A protein surface that mixes exposed hydrocarbon with charge poses a double problem: a binder must cover the nonpolar groups without stranding the charged ones away from water. The target here, a putative signal transducing protein from Cytophagales (possibly one domain of it), offers such a surface to an 84-residue minibinder. Binding effects are assessed by modelling, so structures and outcomes alike are computed rather than measured.

Target sequence: MEKVMGNDWKVVYENPNEVRISIVKAVLEDCEIPAVVMNKKDSAYRFGSYQVYVNQQHLIKAIRIIQHELEFE

Starting binder: SEAERRAQHREALDWLDRQIERQRRRLLASGQSPESIARKLAALARASAGIERFRRRVERGTFSLAEVEAILKETLRVIREARQ

Folding the sequences together gives this model.
């Protein structure tokens, strides 16, 4: 059910670091926001990028959480 | 590379340690009863100990992304419950 989520699912975070993606997903889910991760890697010669999607009804809240709850530095 | 992967997992554990320390400070300043604070501090300390045990596995190369995801979820749950 992850691949085609419909038009109302929006990207809220993108990063090539898969572990940071796991943190974002875990934080959103802890706040009761369902999140889906999509891998945009092509082939073995390209390091991909991961995207985190949320339903648009949660978009503003998800963006705020990502801006205020993540301190990777 | 394996070194890069290990560094990324280490970063997640460092991040979790910071969240635990932040929650510990909030808890001590919260005005909750001493019994409630003690109980929640014990839960945070157990989460910290679990992170430290896993950190040693990361440095030895005996870890997986699924295991990091599990420790993330469990630790965030403990932090949330300490906040309440």
């Amino acid at each position: 059910m992850e691949k085609v989520m419909g038009n109302d699912w929006k990207v809220v975070y993108e990063n090539p670091n898969e572990v940071r993606i796991s943190i974002v997903k875990a934080v959103l889910e802890d706040c009761e926001i369902p999140a889906v991760v999509m891998n945009k890697k092509d082939s073995a010669y390209r390091f991909g990028s991961y995207q985190v999607y949320v339903n648009q009804q949660h978009l503003i809240k998800a963006i705020r959480i990502i801006q205020h709850e993540l301190e990777f530095e | 590379s394996e070194a890069e992967r290990r560094a990324q997992h280490r970063e997640a554990l460092d991040w979790l340690d910071r969240q635990i320390e932040r929650q510990r400070r909030r808890l001590l300043a919260s005005g909750q009863s001493p019994e409630s604070i003690a109980r929640k501090l014990a839960a945070l300390a157990r989460a910290s100990a679990g992170i430290e045990r896993f950190r040693r596995r990361v440095e030895r190369g005996t870890f997986s992304l699924a295991e990091v995801e599990a420790i993330l979820k469990e630790t965030l749950r403990v932090i949330r419950e300490a906040r309440q």

The site centres on a target helix displaying nonpolar V19, I23, A26 and V27 among polar E18, R20, S22 and D30, with N17, E71 and F72 in nearby loops. From the binder's first helix, Q8, H9, A12 and W15 pack against this surface, while E11, R18 and R22 make polar contacts. Its third helix adds L65, E69, L72, L76 and R80. A script chooses the edits and applies them to the working design, the best so far, which is initially the starting binder.

## Round 1: positions 11 and 76

The edits are E to N at position 11 and L to M at position 76. The variant is predicted to be a weaker binder than the working design. Binder E11 hydrogen-bonds to target N17 and forms a salt bridge with R20, whereas the shorter, neutral N11 holds neither. M76 still touches target D30 but gives up the leucine's packing on A26 and V27. Both losses may contribute, and the edits are dropped.

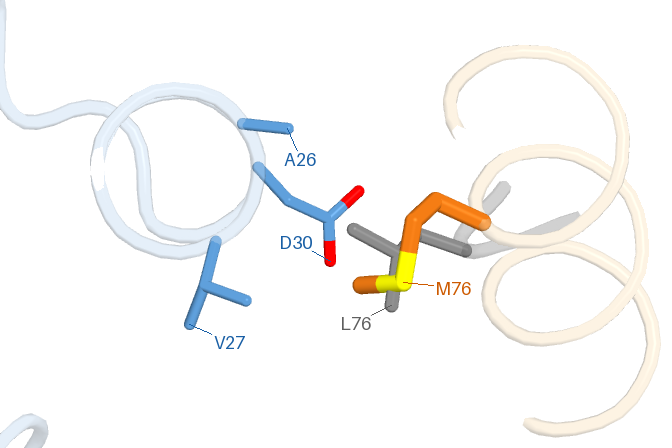
L to M at position 76 beside target A26, V27 and D30, with the old side chain gray, the new one orange and target residues blue. Dashes in these pictures mark polar contacts in a single prediction; the text follows the consensus of the predictions, so the two can differ.

## Round 2: positions 15 and 80

With W to L at position 15 and R to N at position 80, the modelled complex appears much weaker. No reliable pose emerges, so only the old contacts offer clues. Binder W15 spans target I23, V27 and F72, an area leucine is probably too small to cover, and asparagine lacks the charge that pairs R80 with target D30. Neither edit is kept.

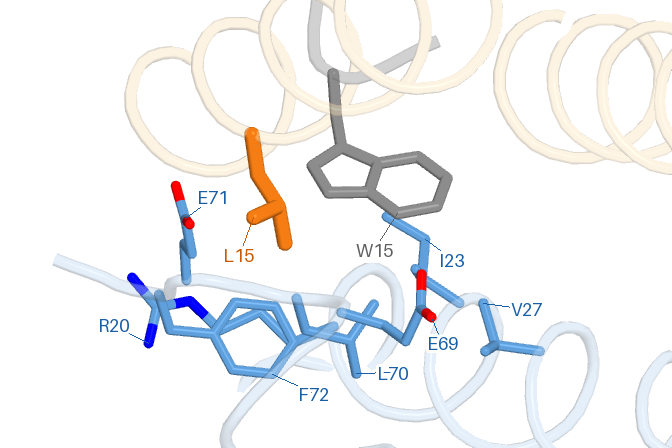
W to L at position 15, with target residues including I23, V27 and F72.

## Round 3: positions 12 and 65

Owing to A to E at position 12 and L to F at position 65, the complex is predicted to weaken sharply. The binder's placement becomes uncertain. Binder A12 normally rests on target I23, where a carboxylate would plausibly be both cramped and poorly solvated. A rigid ring may also fit badly where binder L65 meets target E18 and V19. The pair is discarded.

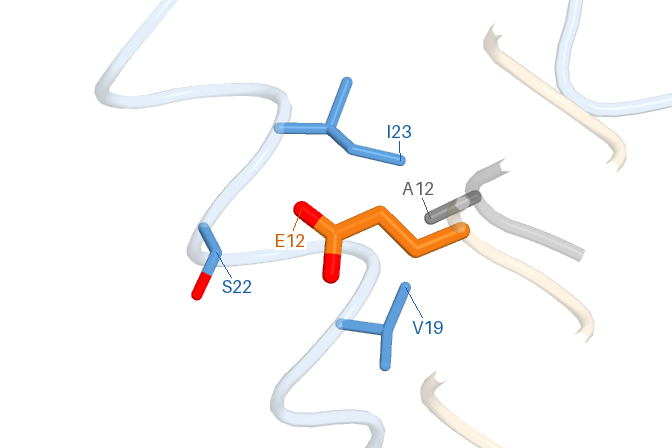
A to E at position 12, with target V19, S22 and I23.

## Round 4: positions 11 and 18

The variant with E to D at position 11 and R to M at position 18 is predicted to bind less well than the working design. D11 keeps the negative charge but loses steady contact with target N17 and R20, suggesting that reach matters as well. M18 only grazes target E71, lacking the donor with which arginine hydrogen-bonds to that residue's backbone. The working design stands.

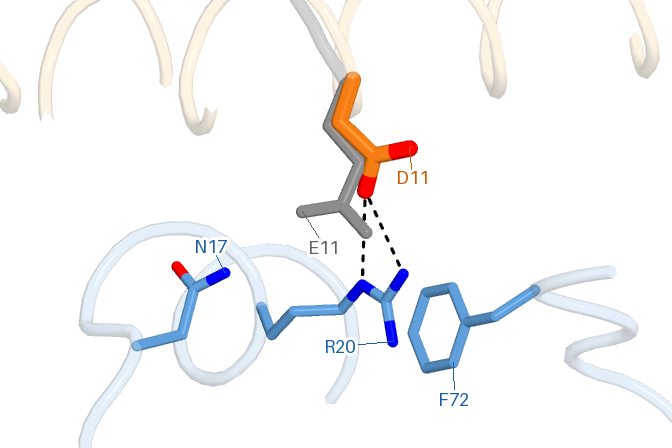
E to D at position 11, with target N17, R20 and F72.

## Round 5: positions 15 and 76

Modelled with W to L at position 15 and L to Q at position 76, the binder seems far weaker. It has no dependable pose. Both original side chains touch target V27, so shrinking one and making the other polar probably strips cover from the same nonpolar patch. Both variants with L15 fare badly, though neither isolates it. The edits are set aside.

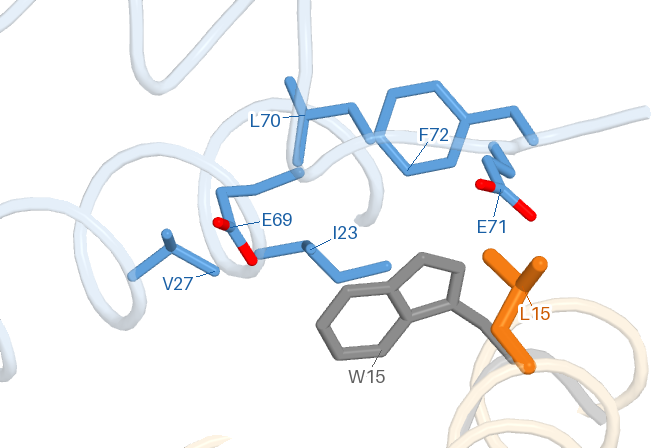
W to L at position 15 near target I23, V27 and F72, with the variant laid onto the earlier design's pose.

## Round 6: positions 22 and 80

With R to D at position 22 and R to Y at position 80, the predicted complex weakens greatly. The model cannot place the binder with confidence. The original arginines form salt bridges with target E71 and D30, respectively. D22 would bring like charges together and Y80 is neutral, so lost charge complementarity is a likely cause. Both arginines stay.

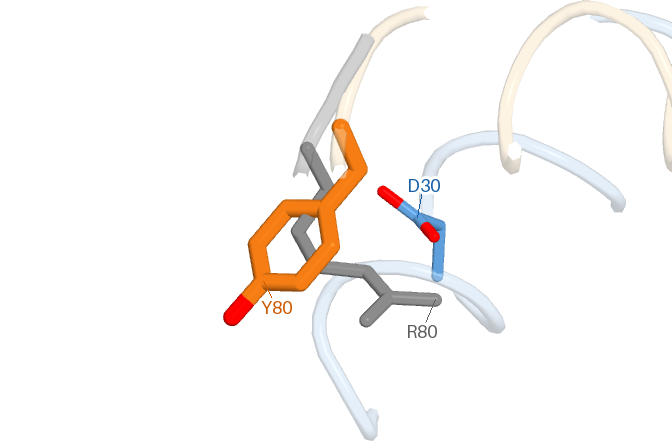
R to Y at position 80, with target D30.

## Round 7: positions 18 and 65

The variant carrying R to Y at position 18 and L to V at position 65 is predicted to be a much weaker binder. Y18 merely brushes target E71, and V65, apparently too short, leaves target E18 and V19. Binder A12 and E69 also lose their contacts with target I23 and S22, so the disturbance extends along both binder helices. Neither edit is retained.

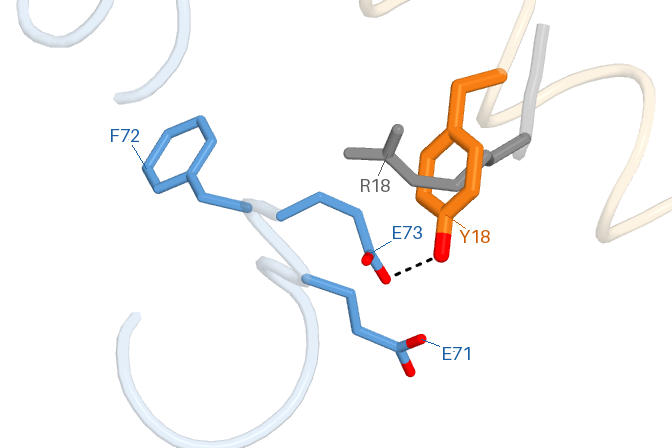
R to Y at position 18, with target E71, F72 and E73.

## Round 8: positions 18 and 72

Combining R to Y at position 18 with L to A at position 72 gives a seemingly weaker binder in the model. Y18 makes no steady contact, and A72 keeps target I23 but loses S22. The pose shifts, perhaps to fill the space leucine vacates: binder A12 moves from target I23 to V19, and W15 picks up target R20. The new contacts apparently fail to compensate, and the edits are dropped.

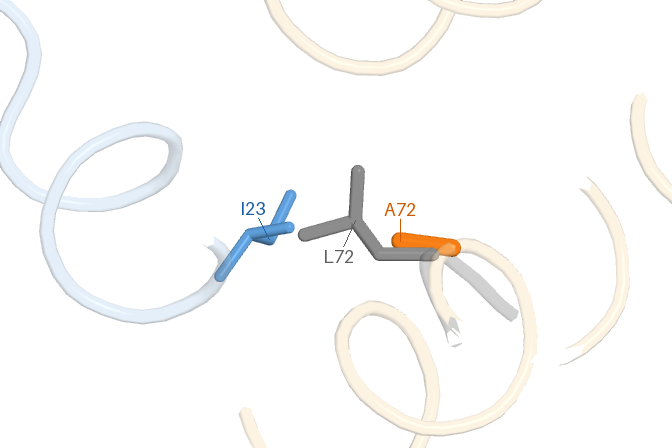
L to A at position 72 beside target I23, with the old binder laid onto the new pose.

## Round 9: positions 18 and 72

Owing to R to A at position 18 and L to M at position 72, the computed complex weakens severely. No trustworthy pose remains. Alanine cannot supply the hydrogen bond to the target E71 backbone, and flexible methionine may fit target S22 and I23 less well than branched leucine. Neither idea clearly explains so large a loss. The working design is unchanged.

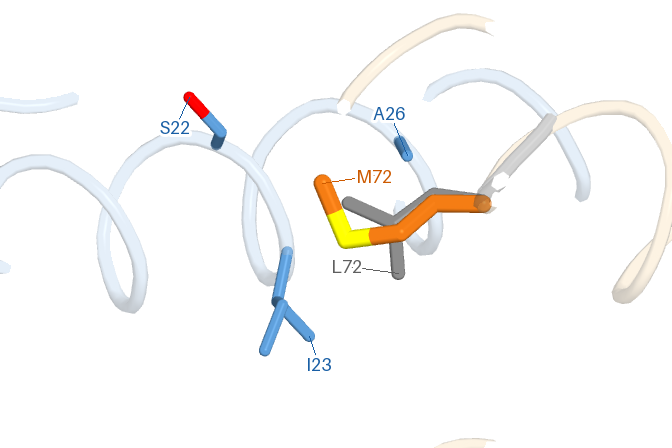
L to M at position 72, with target S22, I23 and A26.

## Round 10: positions 77 and 80

The variant with R to K at position 77 and R to H at position 80 is expected to bind more weakly than the working design. Position 77 has only marginal contact with target D30 either way. The clearer change is at position 80, where histidine, shorter and mostly uncharged at neutral pH, loses the salt bridge to D30. This probably accounts for the decline, and both edits are discarded.

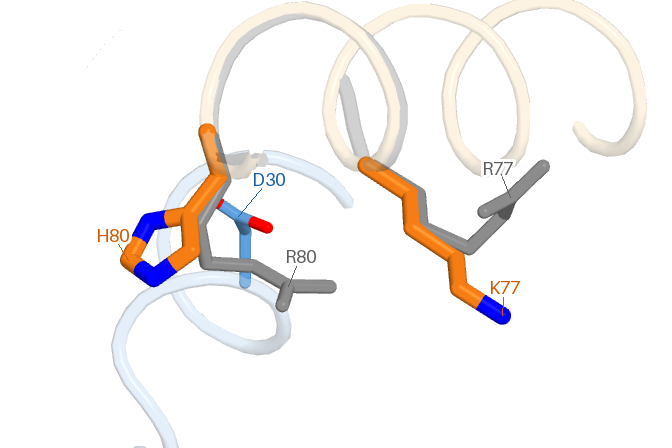
R to H at position 80 and R to K at position 77, with target D30.

## Round 11: positions 22 and 77

Modelled with R to M at position 22 and R to Q at position 77, the binder appears weaker. Neutral M22 gives up the salt bridge with target E71, while Q77 stays at the fringe of target D30. Binder W15 gains packing on target L70, but this seemingly does not repay the lost ion pair. The edits are not carried forward.

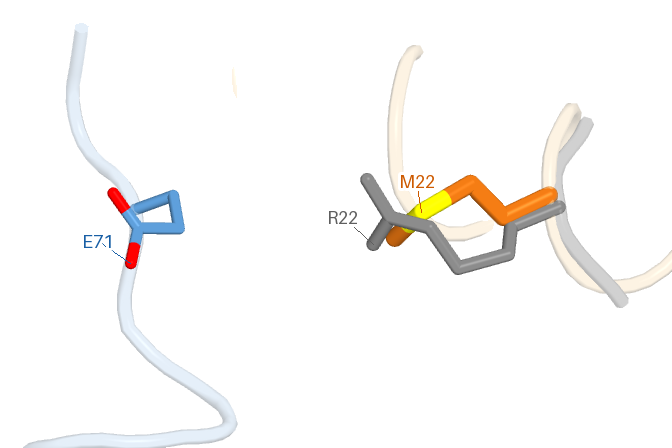
R to M at position 22, with target E71.

## Round 12: positions 72 and 80

With L to E at position 72 and R to M at position 80, the complex is predicted to weaken drastically. Its geometry is too uncertain to yield contacts. Glutamate would put a charge against target I23, where leucine offers hydrocarbon, and methionine cannot form an ion pair with target D30. Either could be costly, and neither is kept.

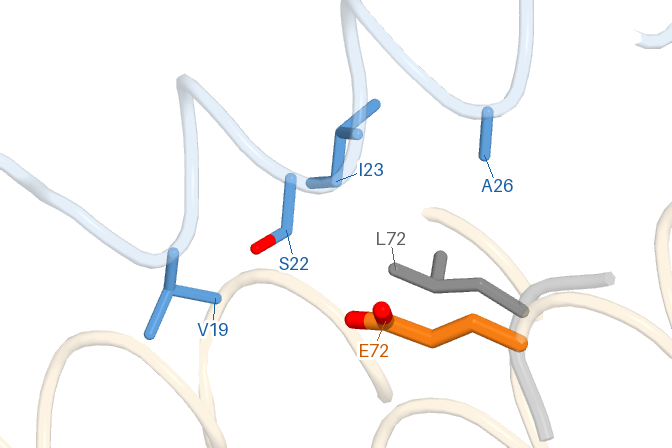
L to E at position 72 near target V19, S22, I23 and A26, with the variant laid onto the earlier design's pose.

## Round 13: positions 69 and 71

The variant with E to Q at position 69 and I to L at position 71 is predicted to be a stronger binder than the working design. Binder Q69 preserves the hydrogen bond to target S22, though not the packing, and position 71 has no steady target contact before or after. The contacts therefore do not explain the gain. A neutral amide may be cheaper to desolvate, or leucine may stabilise the binder's helix. Both edits enter the working design.

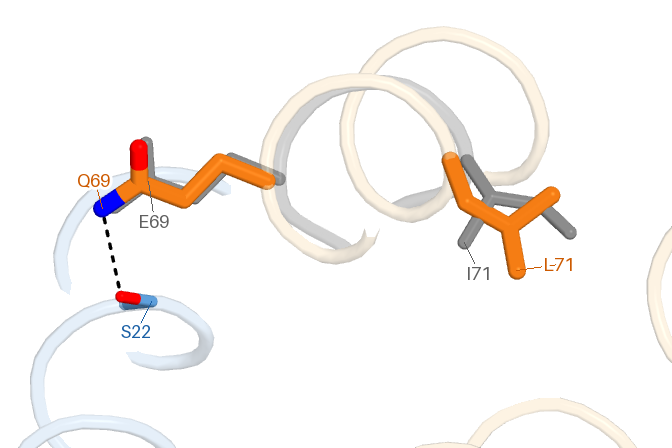
E to Q at position 69 and I to L at position 71, with target S22.

## Round 14: positions 11 and 76

Modelled with E to L at position 11 and L to H at position 76, the binder seems much weaker. L11 abandons target N17 and R20. H76 hydrogen-bonds to target D30 and E69 but leaves A26, and binder R83 gains a salt bridge with target E69. Meanwhile binder W15 loses target V27 and binder L65 loses target V19. The new polar contacts apparently cannot offset these losses, and the edits are dropped.

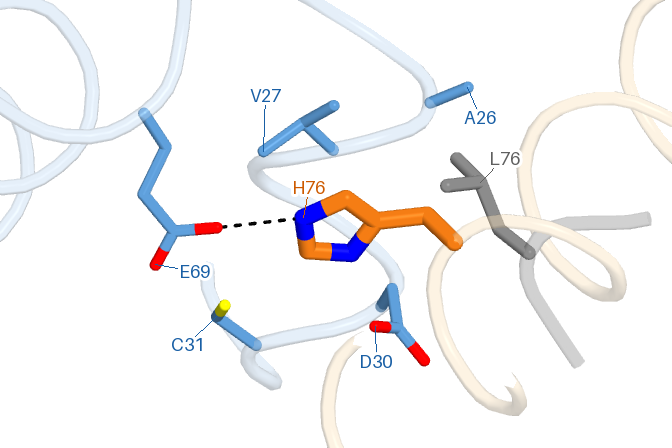
L to H at position 76, with target A26, V27, D30, C31 and E69.

## Round 15: positions 11 and 76

Owing to E to W at position 11 and L to Y at position 76, the predicted complex weakens substantially. W11 packs against target R20, I23 and F72, but without the salt bridge or the hydrogen bond to N17. Y76 keeps target V27 and D30 yet loses A26, and binder R18 releases the target E71 backbone. Aromatic bulk seems a poor substitute for matched charge and shape. Neither edit is adopted.

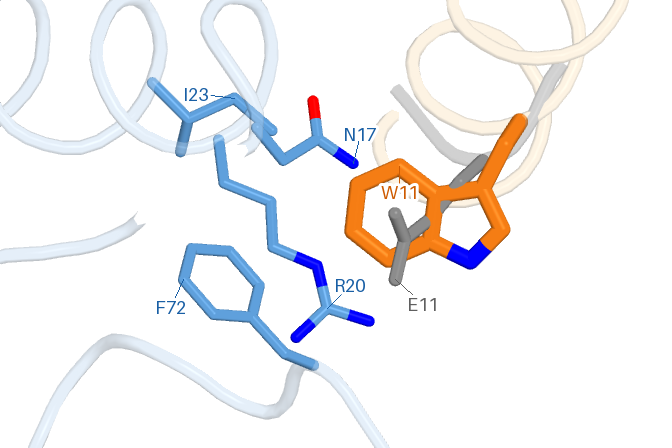
E to W at position 11, with target N17, R20, I23 and F72.

## Round 16: positions 11 and 12

The variant with E to K at position 11 and A to P at position 12 is predicted to bind far less well than the working design. The model settles on no credible pose. Lysine would face the like charge of target R20, and proline, lacking a backbone amide hydrogen, probably distorts the binder's first helix where it meets target I23. Both are set aside.

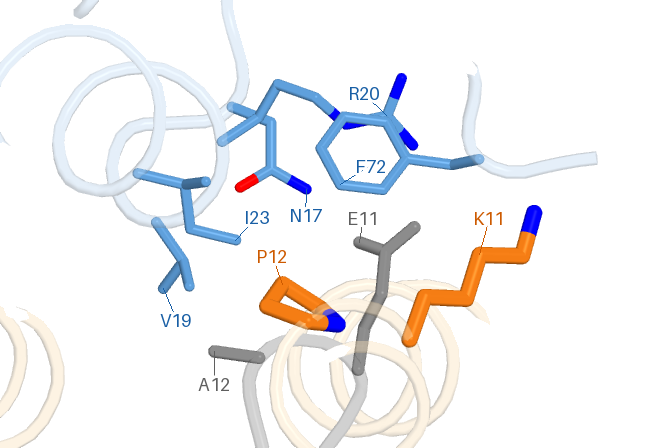
E to K at position 11 and A to P at position 12, with target N17, V19, R20, I23 and F72.

## Round 17: positions 18 and 69

With R to Q at position 18 and Q to D at position 69, the modelled binder appears considerably weaker. Q18 and D69 only skim target E71 and S22, respectively, and both hydrogen bonds disappear. Binder L65 also loses target V19. Since E and Q at position 69 both bond to S22, aspartate is probably too short. The working design stands.

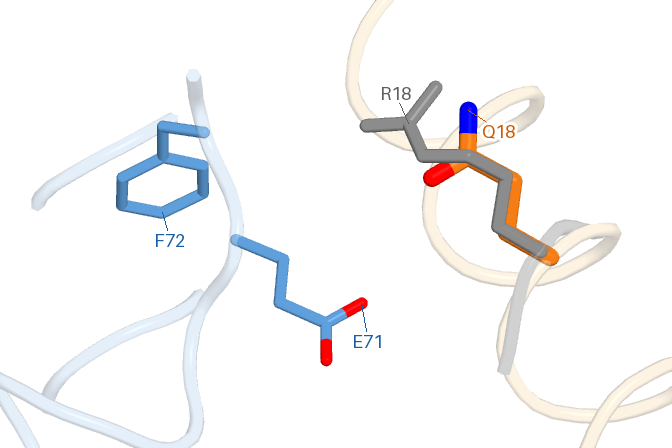
R to Q at position 18, with target E71 and F72.

## Round 18: positions 68 and 77

Owing to V to L at position 68 and R to A at position 77, the complex is predicted to strengthen. Binder V68 makes no steady contact, but the longer L68 reaches target V19, joining binder Q8, H9 and L65 around it. A77, like the arginine, scarcely touches target D30. Fuller burial of V19 is a plausible explanation, although helix-favoring alanine may also help. Both edits are kept.

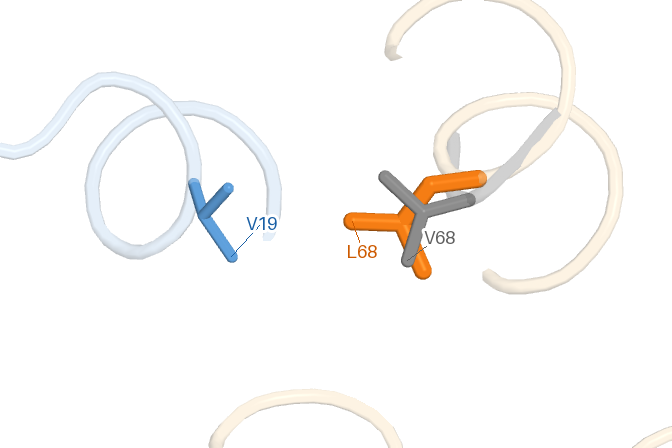
V to L at position 68, with target V19.

## The final design

The best design combines L68, Q69, L71 and A77, all in the binder's third helix. It is predicted to bind far more strongly than the starting design, with a confidently modelled interface.

Final binder: SEAERRAQHREALDWLDRQIERQRRRLLASGQSPESIARKLAALARASAGIERFRRRVERGTFSLAELQALLKETLAVIREARQ

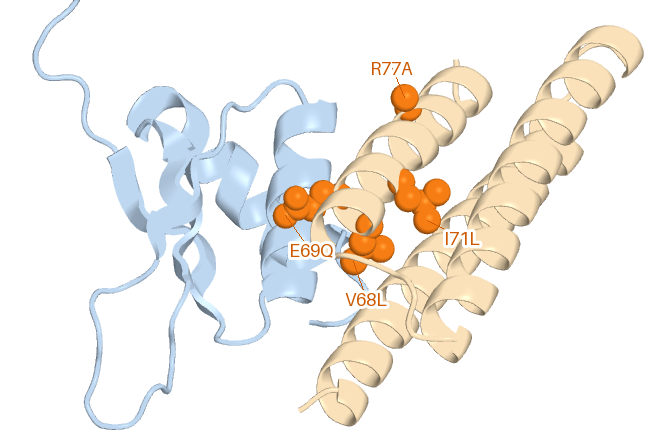
The final complex, with the target pale blue, the binder pale orange and side chains that differ from the start as orange spheres.

## What this target asks of a binder

The predictions favor close nonpolar cover along the target helix, although paired edits leave individual contributions uncertain. On the binder, this means leucines at 65 and 68 against target V19, a small A12 and L72 against I23, L76 over A26 and V27, and a broad W15 spanning I23, V27 and F72.

Around this cover, the predictions favor long polar side chains. Binder E11 meets target N17 and R20, binder R22 and R80 pair with target E71 and D30, and binder Q69 hydrogen-bonds to target S22. Every variant replacing binder R18 is predicted to be weaker, though its hydrogen bond is not among the final contacts. Binder position 77 does not appear to need a charge.

The predictions argue against shortening these polar side chains, removing or reversing the salt-bridging charges, placing charge or proline against target I23, shrinking W15, and trading the interface leucines for smaller, polar or aromatic residues.